The target was an integration host factor-like helix-two turn-helix domain-containing protein from Streptosporangiaceae.

Target sequence: MRDDGAVASAGVYGGRACDQPIYLRESSSMALPTMTPEQRANALVRSAEARRFRIELLAEVKSGKTSVAEVFGRSGEDIVKRTRVVQVLRAVPGYGPAKVAALMATSGVDERRRVGGLTEQQRDRLLTALAD

Starting minibinder sequence: NLELEDNQEDIRVAFFAVARPNRGQLEGMLERDLAAAGGDEKKRAAIRKKYAAAFAQQEAEFMPILNEDVAKQ

All structures and effects on binding were computed, and are plausible estimates rather than measurements.

The first design changed binder Ala14 to Glu and Arg48 to His. Ala14 had rested against target Ala43, Arg46 and Ser47, while Arg48 had no steady partner. Against the starting incumbent, the variant lost on predicted affinity. It could not be placed reliably, possibly because glutamate crowded the target helix, although the replacements were not separated.

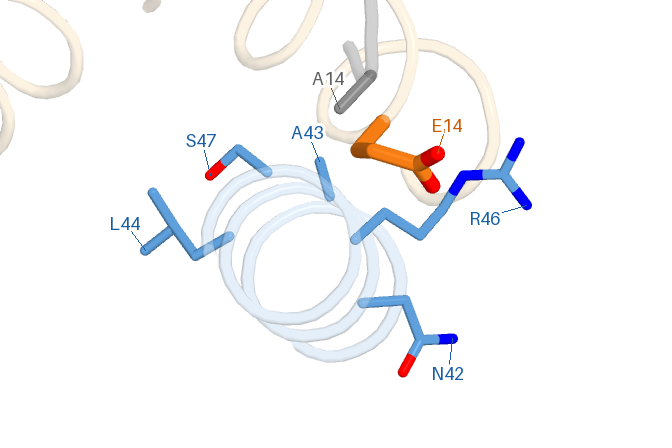
Ala14 to Glu on the earlier pose (old side chain gray, new orange), with target Asn42, Ala43, Leu44, Arg46 and Ser47 in blue. In every panel, a dashed line is a polar contact in that particular model; some don't hold up in repeat predictions, and the text doesn't count them.

The next design changed Phe16 to Tyr and Asn22 to Leu. Only Asn22 had engaged the target, touching Pro33 and hydrogen bonding to Gln39 and the Thr34 backbone. This binder was predicted to bind more tightly and became the incumbent. Tyr16 stayed free, while Leu22, in a shifted pose, lay against target Pro33 and Thr34, suggesting that this loop suited a nonpolar partner. Neither replacement was tested alone.

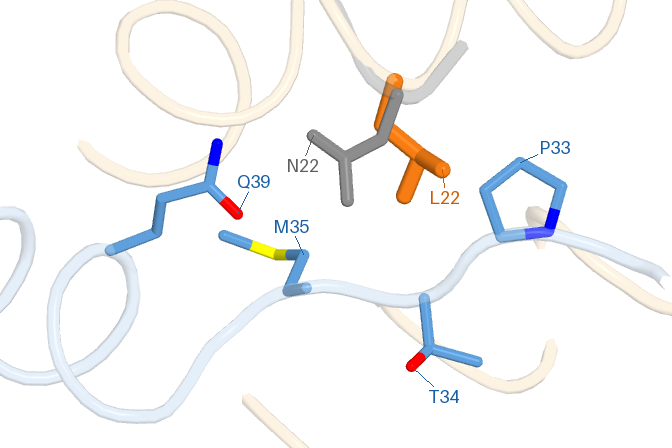
Asn22 to Leu, with target Pro33, Thr34, Met35 and Gln39.

Binder Ile65, on helix 2 and by then without a steady contact, was changed to Leu. The computed effect on binding was strongly positive, and the replacement was kept. Leu65 reached target Arg40 and Leu44, and repositioning brought binder Asn7 and Asp10 onto target Arg51. Leucine, which branches farther from the backbone, probably fitted the patch better.

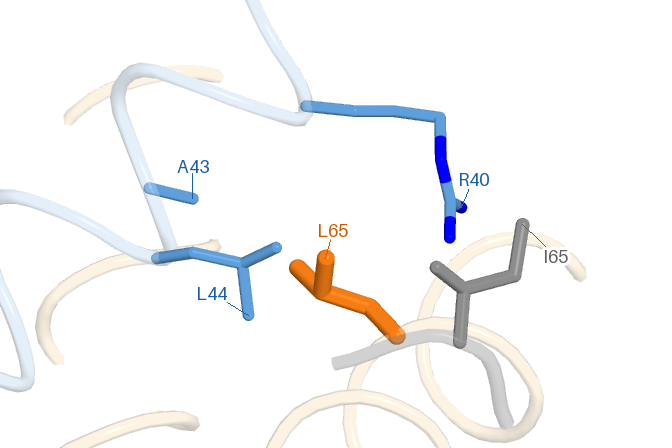
Ile65 to Leu, overlaid on the new pose, with target Arg40, Ala43 and Leu44.

Ile11 to Val was paired with Glu61 to Ser. Ile11 had touched target Ala43, Leu44 and Ser47; Glu61 had touched target Met35 and formed a salt bridge with Arg40. The modelled interface became weaker. Both shorter side chains only grazed the target, so either could have been responsible.

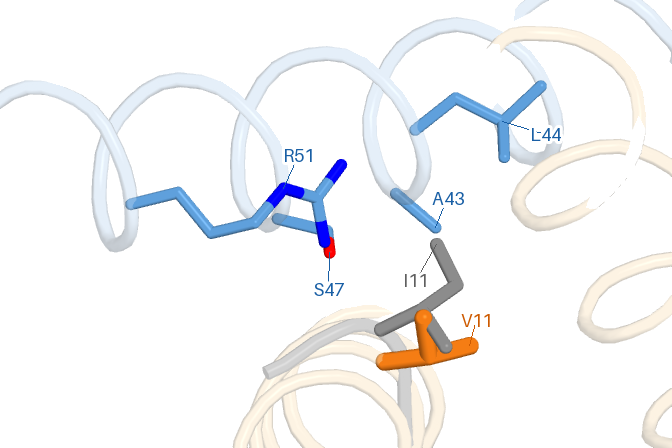
Ile11 to Val, with target Ala43, Leu44, Ser47 and Arg51.

Another design changed Asn7 to Ser and Leu65 to Phe. Asn7 had hydrogen bonded to target Arg51, and Leu65 had met target Arg40 and Leu44. The variant lost heavily to the incumbent on predicted affinity. Ser7 scarcely reached Arg51, Phe65 retained only Arg40, and binder Asp10 lost its bridge to Arg51, suggesting a poorer fit at both sites.

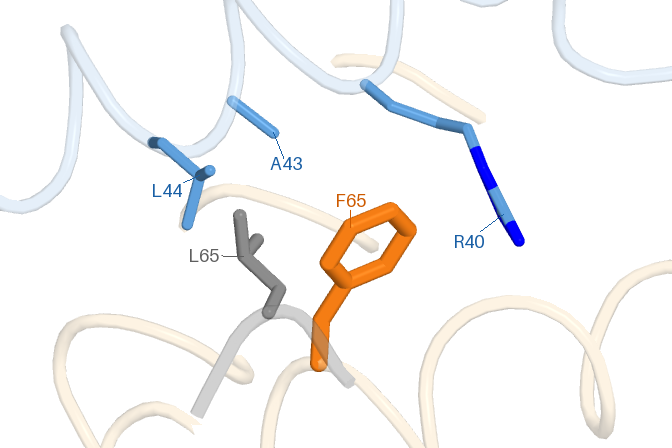
Leu65 to Phe, with target Arg40, Ala43 and Leu44.

Asn7 to Tyr and Pro64 to Trp replaced the same partner of target Arg51 and a proline that brushed target Arg40. This binder was expected to bind far less tightly than the incumbent. Tyr7 lay against Arg51 without hydrogen bonds, Trp64 found no partner, and binder Asp10 again lost that bridge. Disrupted pairing around Arg51 may have contributed.

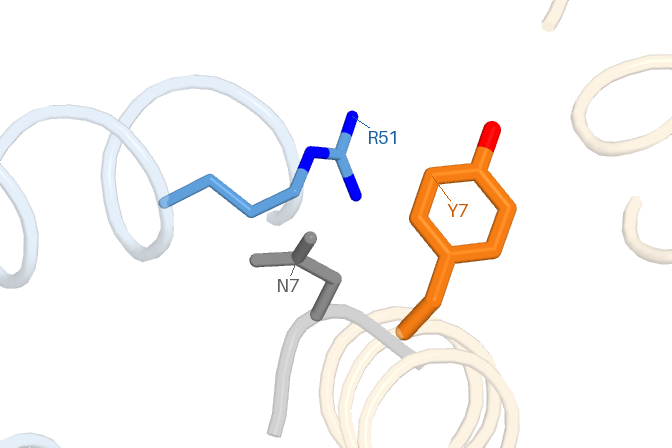
Asn7 to Tyr, with target Arg51.

Asp6 to Ala was combined with Lys43 to Glu. Asp6 had formed salt bridges with target Arg84 and Arg114, whereas Lys43 had no lasting contact. The predicted effect on binding was negative. Ala6 touched target Arg54 and Glu43 remained free; removing an acid from this basic patch was the likelier cause.

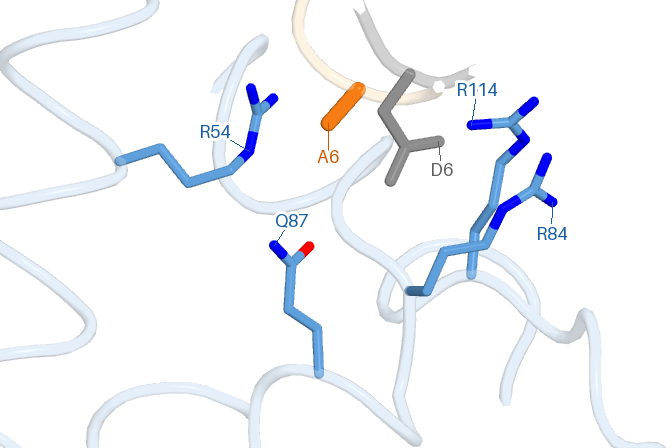
Asp6 to Ala, with target Arg54, Arg84, Gln87 and Arg114.

Lys43 to Val and Ile47 to Tyr altered helix 2 positions that lacked steady target contacts. The computed interface became weaker. Neither new residue engaged the target, but the binder moved and its Asn7 left target Arg51, so the effect was presumably indirect.

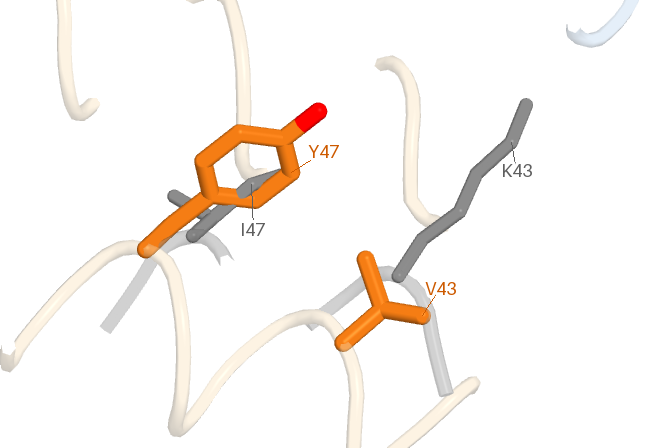
Lys43 to Val and Ile47 to Tyr, overlaid on the new pose, with no target residue close enough to draw.

Glu61 to Ser was then made alone, at the position that met target Met35 and Arg40. The variant fell far behind the incumbent on predicted affinity. Ser61 only skimmed both, probably costing packing and charge pairing in this background. The milder loss alongside Val11 suggested that valine had not been the earlier liability.

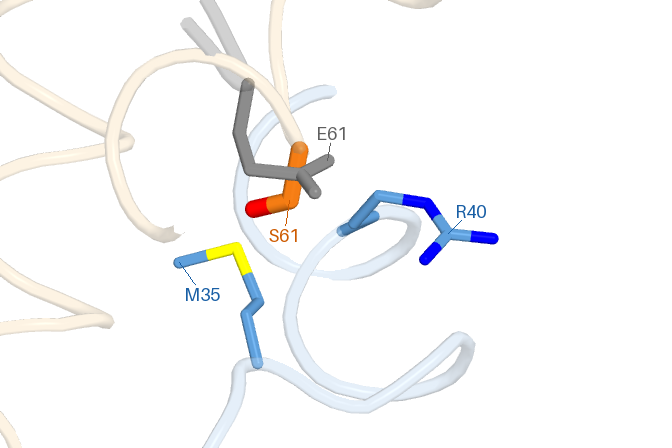
Glu61 to Ser, overlaid on the new pose, with target Met35 and Arg40.

Ala19 to Tyr was combined with Glu61 to Ser. Ala19 had brushed target Met35, which Glu61 touched while bridging to target Arg40. This binder was predicted to bind more tightly and became the incumbent. Tyr19 had no steady contact and Ser61 grazed target Thr34, but a shift settled binder Phe15 against target Arg40 and Ala43. Tyr19 thus appeared to more than offset Ser61, perhaps by reseating the binder.

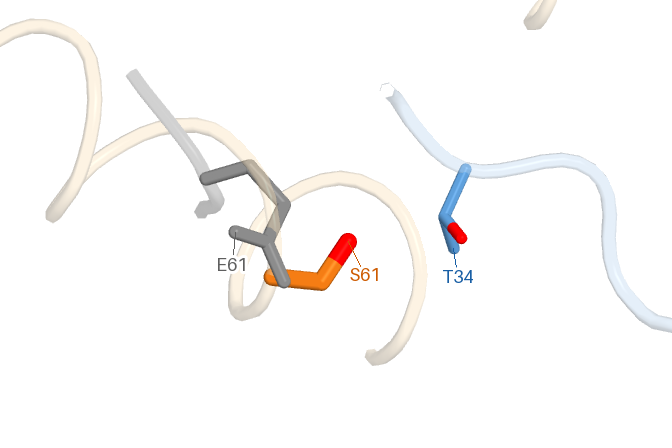
Glu61 to Ser, overlaid on the new pose, with target Thr34.

Binder Gln58, which hydrogen bonded to the backbone of target Pro33, was changed to Ile. The modelled effect on binding was strongly negative. Ile58 leaned on target Met35 instead, which apparently could not replace a polar anchor to the loop.

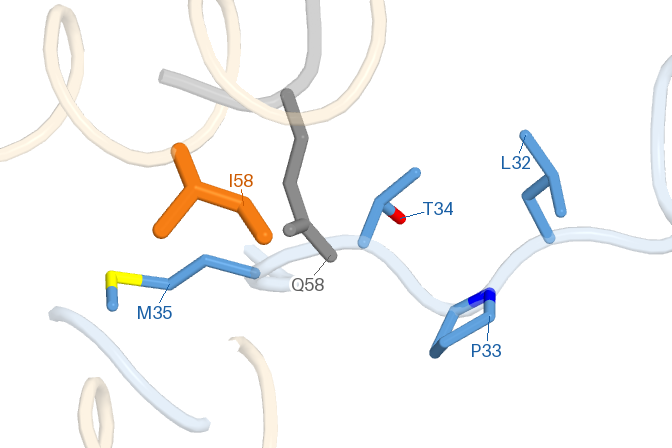
Gln58 to Ile, with target Leu32, Pro33, Thr34 and Met35.

Binder Asn7, which now simply rested against target Arg51, was changed to His. The predicted interface became neither appreciably stronger nor weaker, and the incumbent stayed. His7 kept the same contact, and the replacement probably cost little because this pose had no Asn7 hydrogen bond to lose.

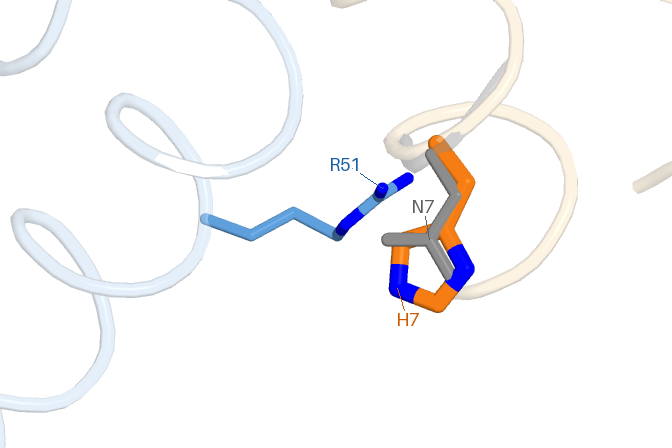
Asn7 to His, with target Arg51.

Leu65 to Pro replaced a residue now lying against target Met35 and Arg40. Against the incumbent, the variant lost badly on predicted affinity. Pro65 hardly reached Arg40 and, lacking a backbone amide hydrogen, may also have distorted helix 2.

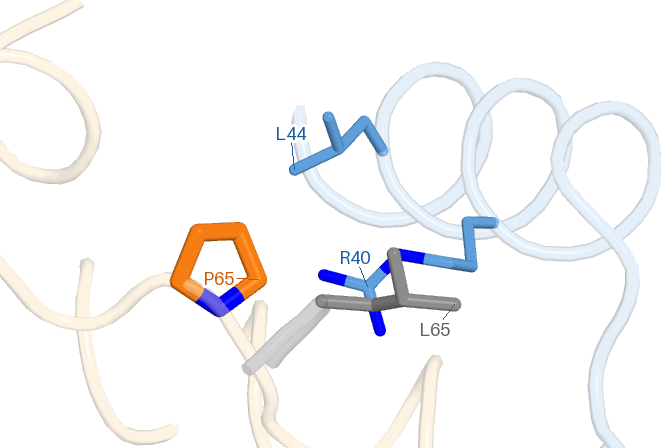
Leu65 to Pro, overlaid on the new pose, with target Arg40 and Leu44.

Leu26 to Tyr accompanied Gln57 to Asn. Both old residues had touched target Leu32, and Leu26 also met Pro33. This binder was expected to bind much less tightly than the incumbent. Tyr26 kept both contacts and hydrogen bonded to the Pro33 backbone, but Asn57 disengaged and binder Phe15 left target Arg40, Ala43 and Leu44. Those losses probably outweighed the new bond.

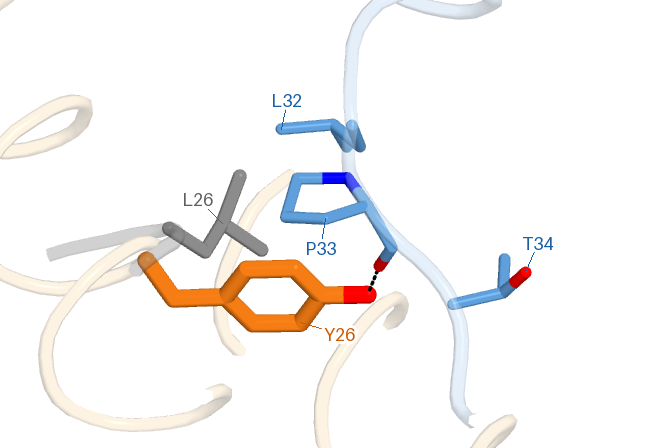
Leu26 to Tyr, with target Leu32, Pro33 and Thr34.

Ala60 to Val was paired with Asp69 to Gln. Ala60 had no regular partner; Asp69 had bridged to target Arg40 and touched Leu44. The computed effect on binding was negative. Val60 stayed free, Gln69 kept only Leu44, and binder Glu68 also lost its bridge to Arg40, pointing to poorer charge pairing.

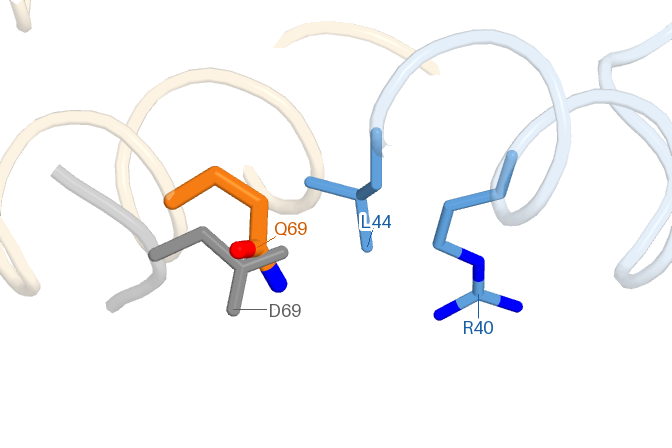
Asp69 to Gln, with target Arg40 and Leu44.

Binder Ala14, seated against target Ala43 and Ser47, was changed to Lys. The modelled interface became far weaker. No dependable binding geometry emerged, as with glutamate earlier, suggesting that size mattered here more than the sign of the charge.

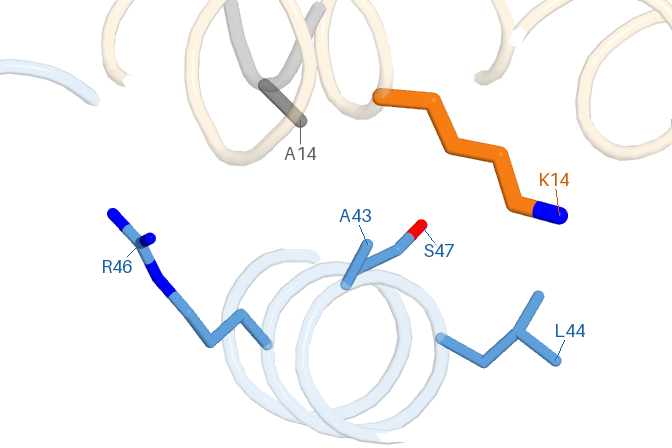
Ala14 to Lys, with target Ala43, Leu44, Arg46 and Ser47.

Binder Val13, which lay against target Arg82, was changed to Asp. The variant lost to the incumbent by a wide margin in predicted affinity. Asp13 kept that contact and gained salt bridges to target Arg82 and Arg114, so its contacts did not explain the result. The cost of dehydrating aspartate, or its low helix propensity, may have contributed.

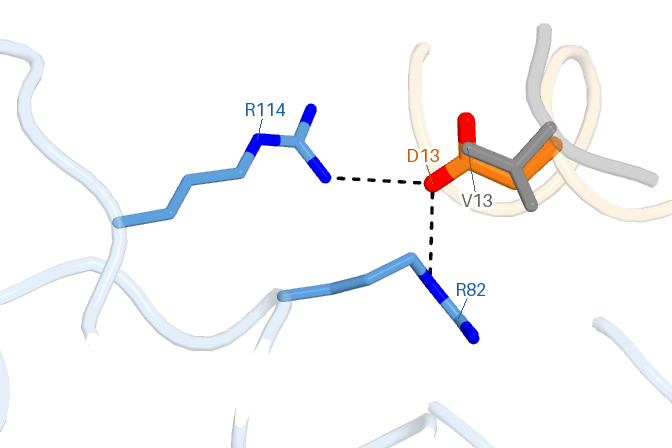
Val13 to Asp, with target Arg82 and Arg114.

Phe15 to Lys was combined with Gln57 to Ser. Phe15 had nestled among target Met35, Arg40, Ala43 and Leu44, and Gln57 had touched target Leu32. This binder was predicted to bind far less tightly than the incumbent. Its placement was uncertain, plausibly because lysine brought a positive charge into a largely nonpolar site beside Arg40, although Ser57 could have shared the blame.

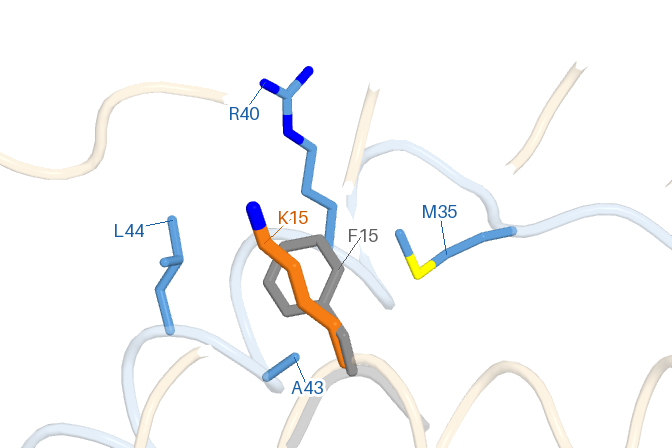
Phe15 to Lys on the earlier pose, with target Met35, Arg40, Ala43 and Leu44.

The best design carried Phe16 to Tyr, Ala19 to Tyr, Asn22 to Leu, Glu61 to Ser and Ile65 to Leu, and was predicted to bind far better than the start, with a confidently modelled interface.

Final sequence: NLELEDNQEDIRVAFYAVYRPLRGQLEGMLERDLAAAGGDEKKRAAIRKKYAAAFAQQEASFMPLLNEDVAKQ

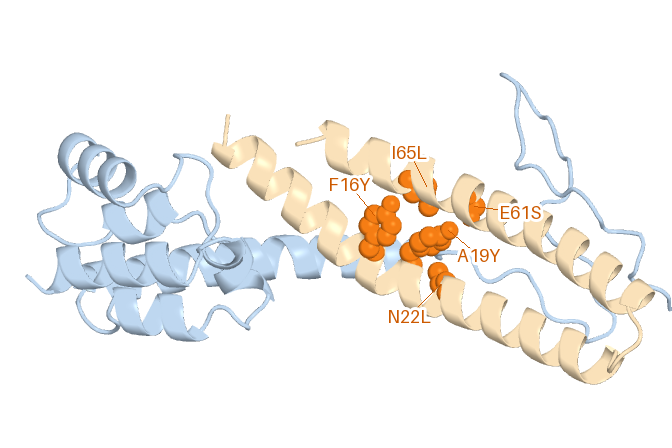
The final complex, with the target pale blue, the binder pale orange and side chains that differ from the start as orange spheres.

Overall, the predictions favored a nonpolar centre flanked by acids. On the binder, this meant a small residue at 14, phenylalanine at 15 and leucine at 65, facing target Met35 and the helix from Arg40 to Ser47. Binder Leu22 and Leu26 covered the target loop around Pro33, whose backbone accepted a hydrogen bond from binder Gln58. Binder Glu5, Asp6 and Asp10 paired with the target's cluster of Arg54, Arg82, Arg84, Arg112 and Arg114, and binder Glu68 and Asp69 with target Arg40. Binder position 7 tolerated histidine, while Ser61 was favored only alongside Tyr19. The predictions disfavored long charged residues at 14, aspartate at 13, isoleucine at 58 and proline at 65 and, on the evidence of paired replacements only, lysine at 15 and removal of the acids at 6 and 69.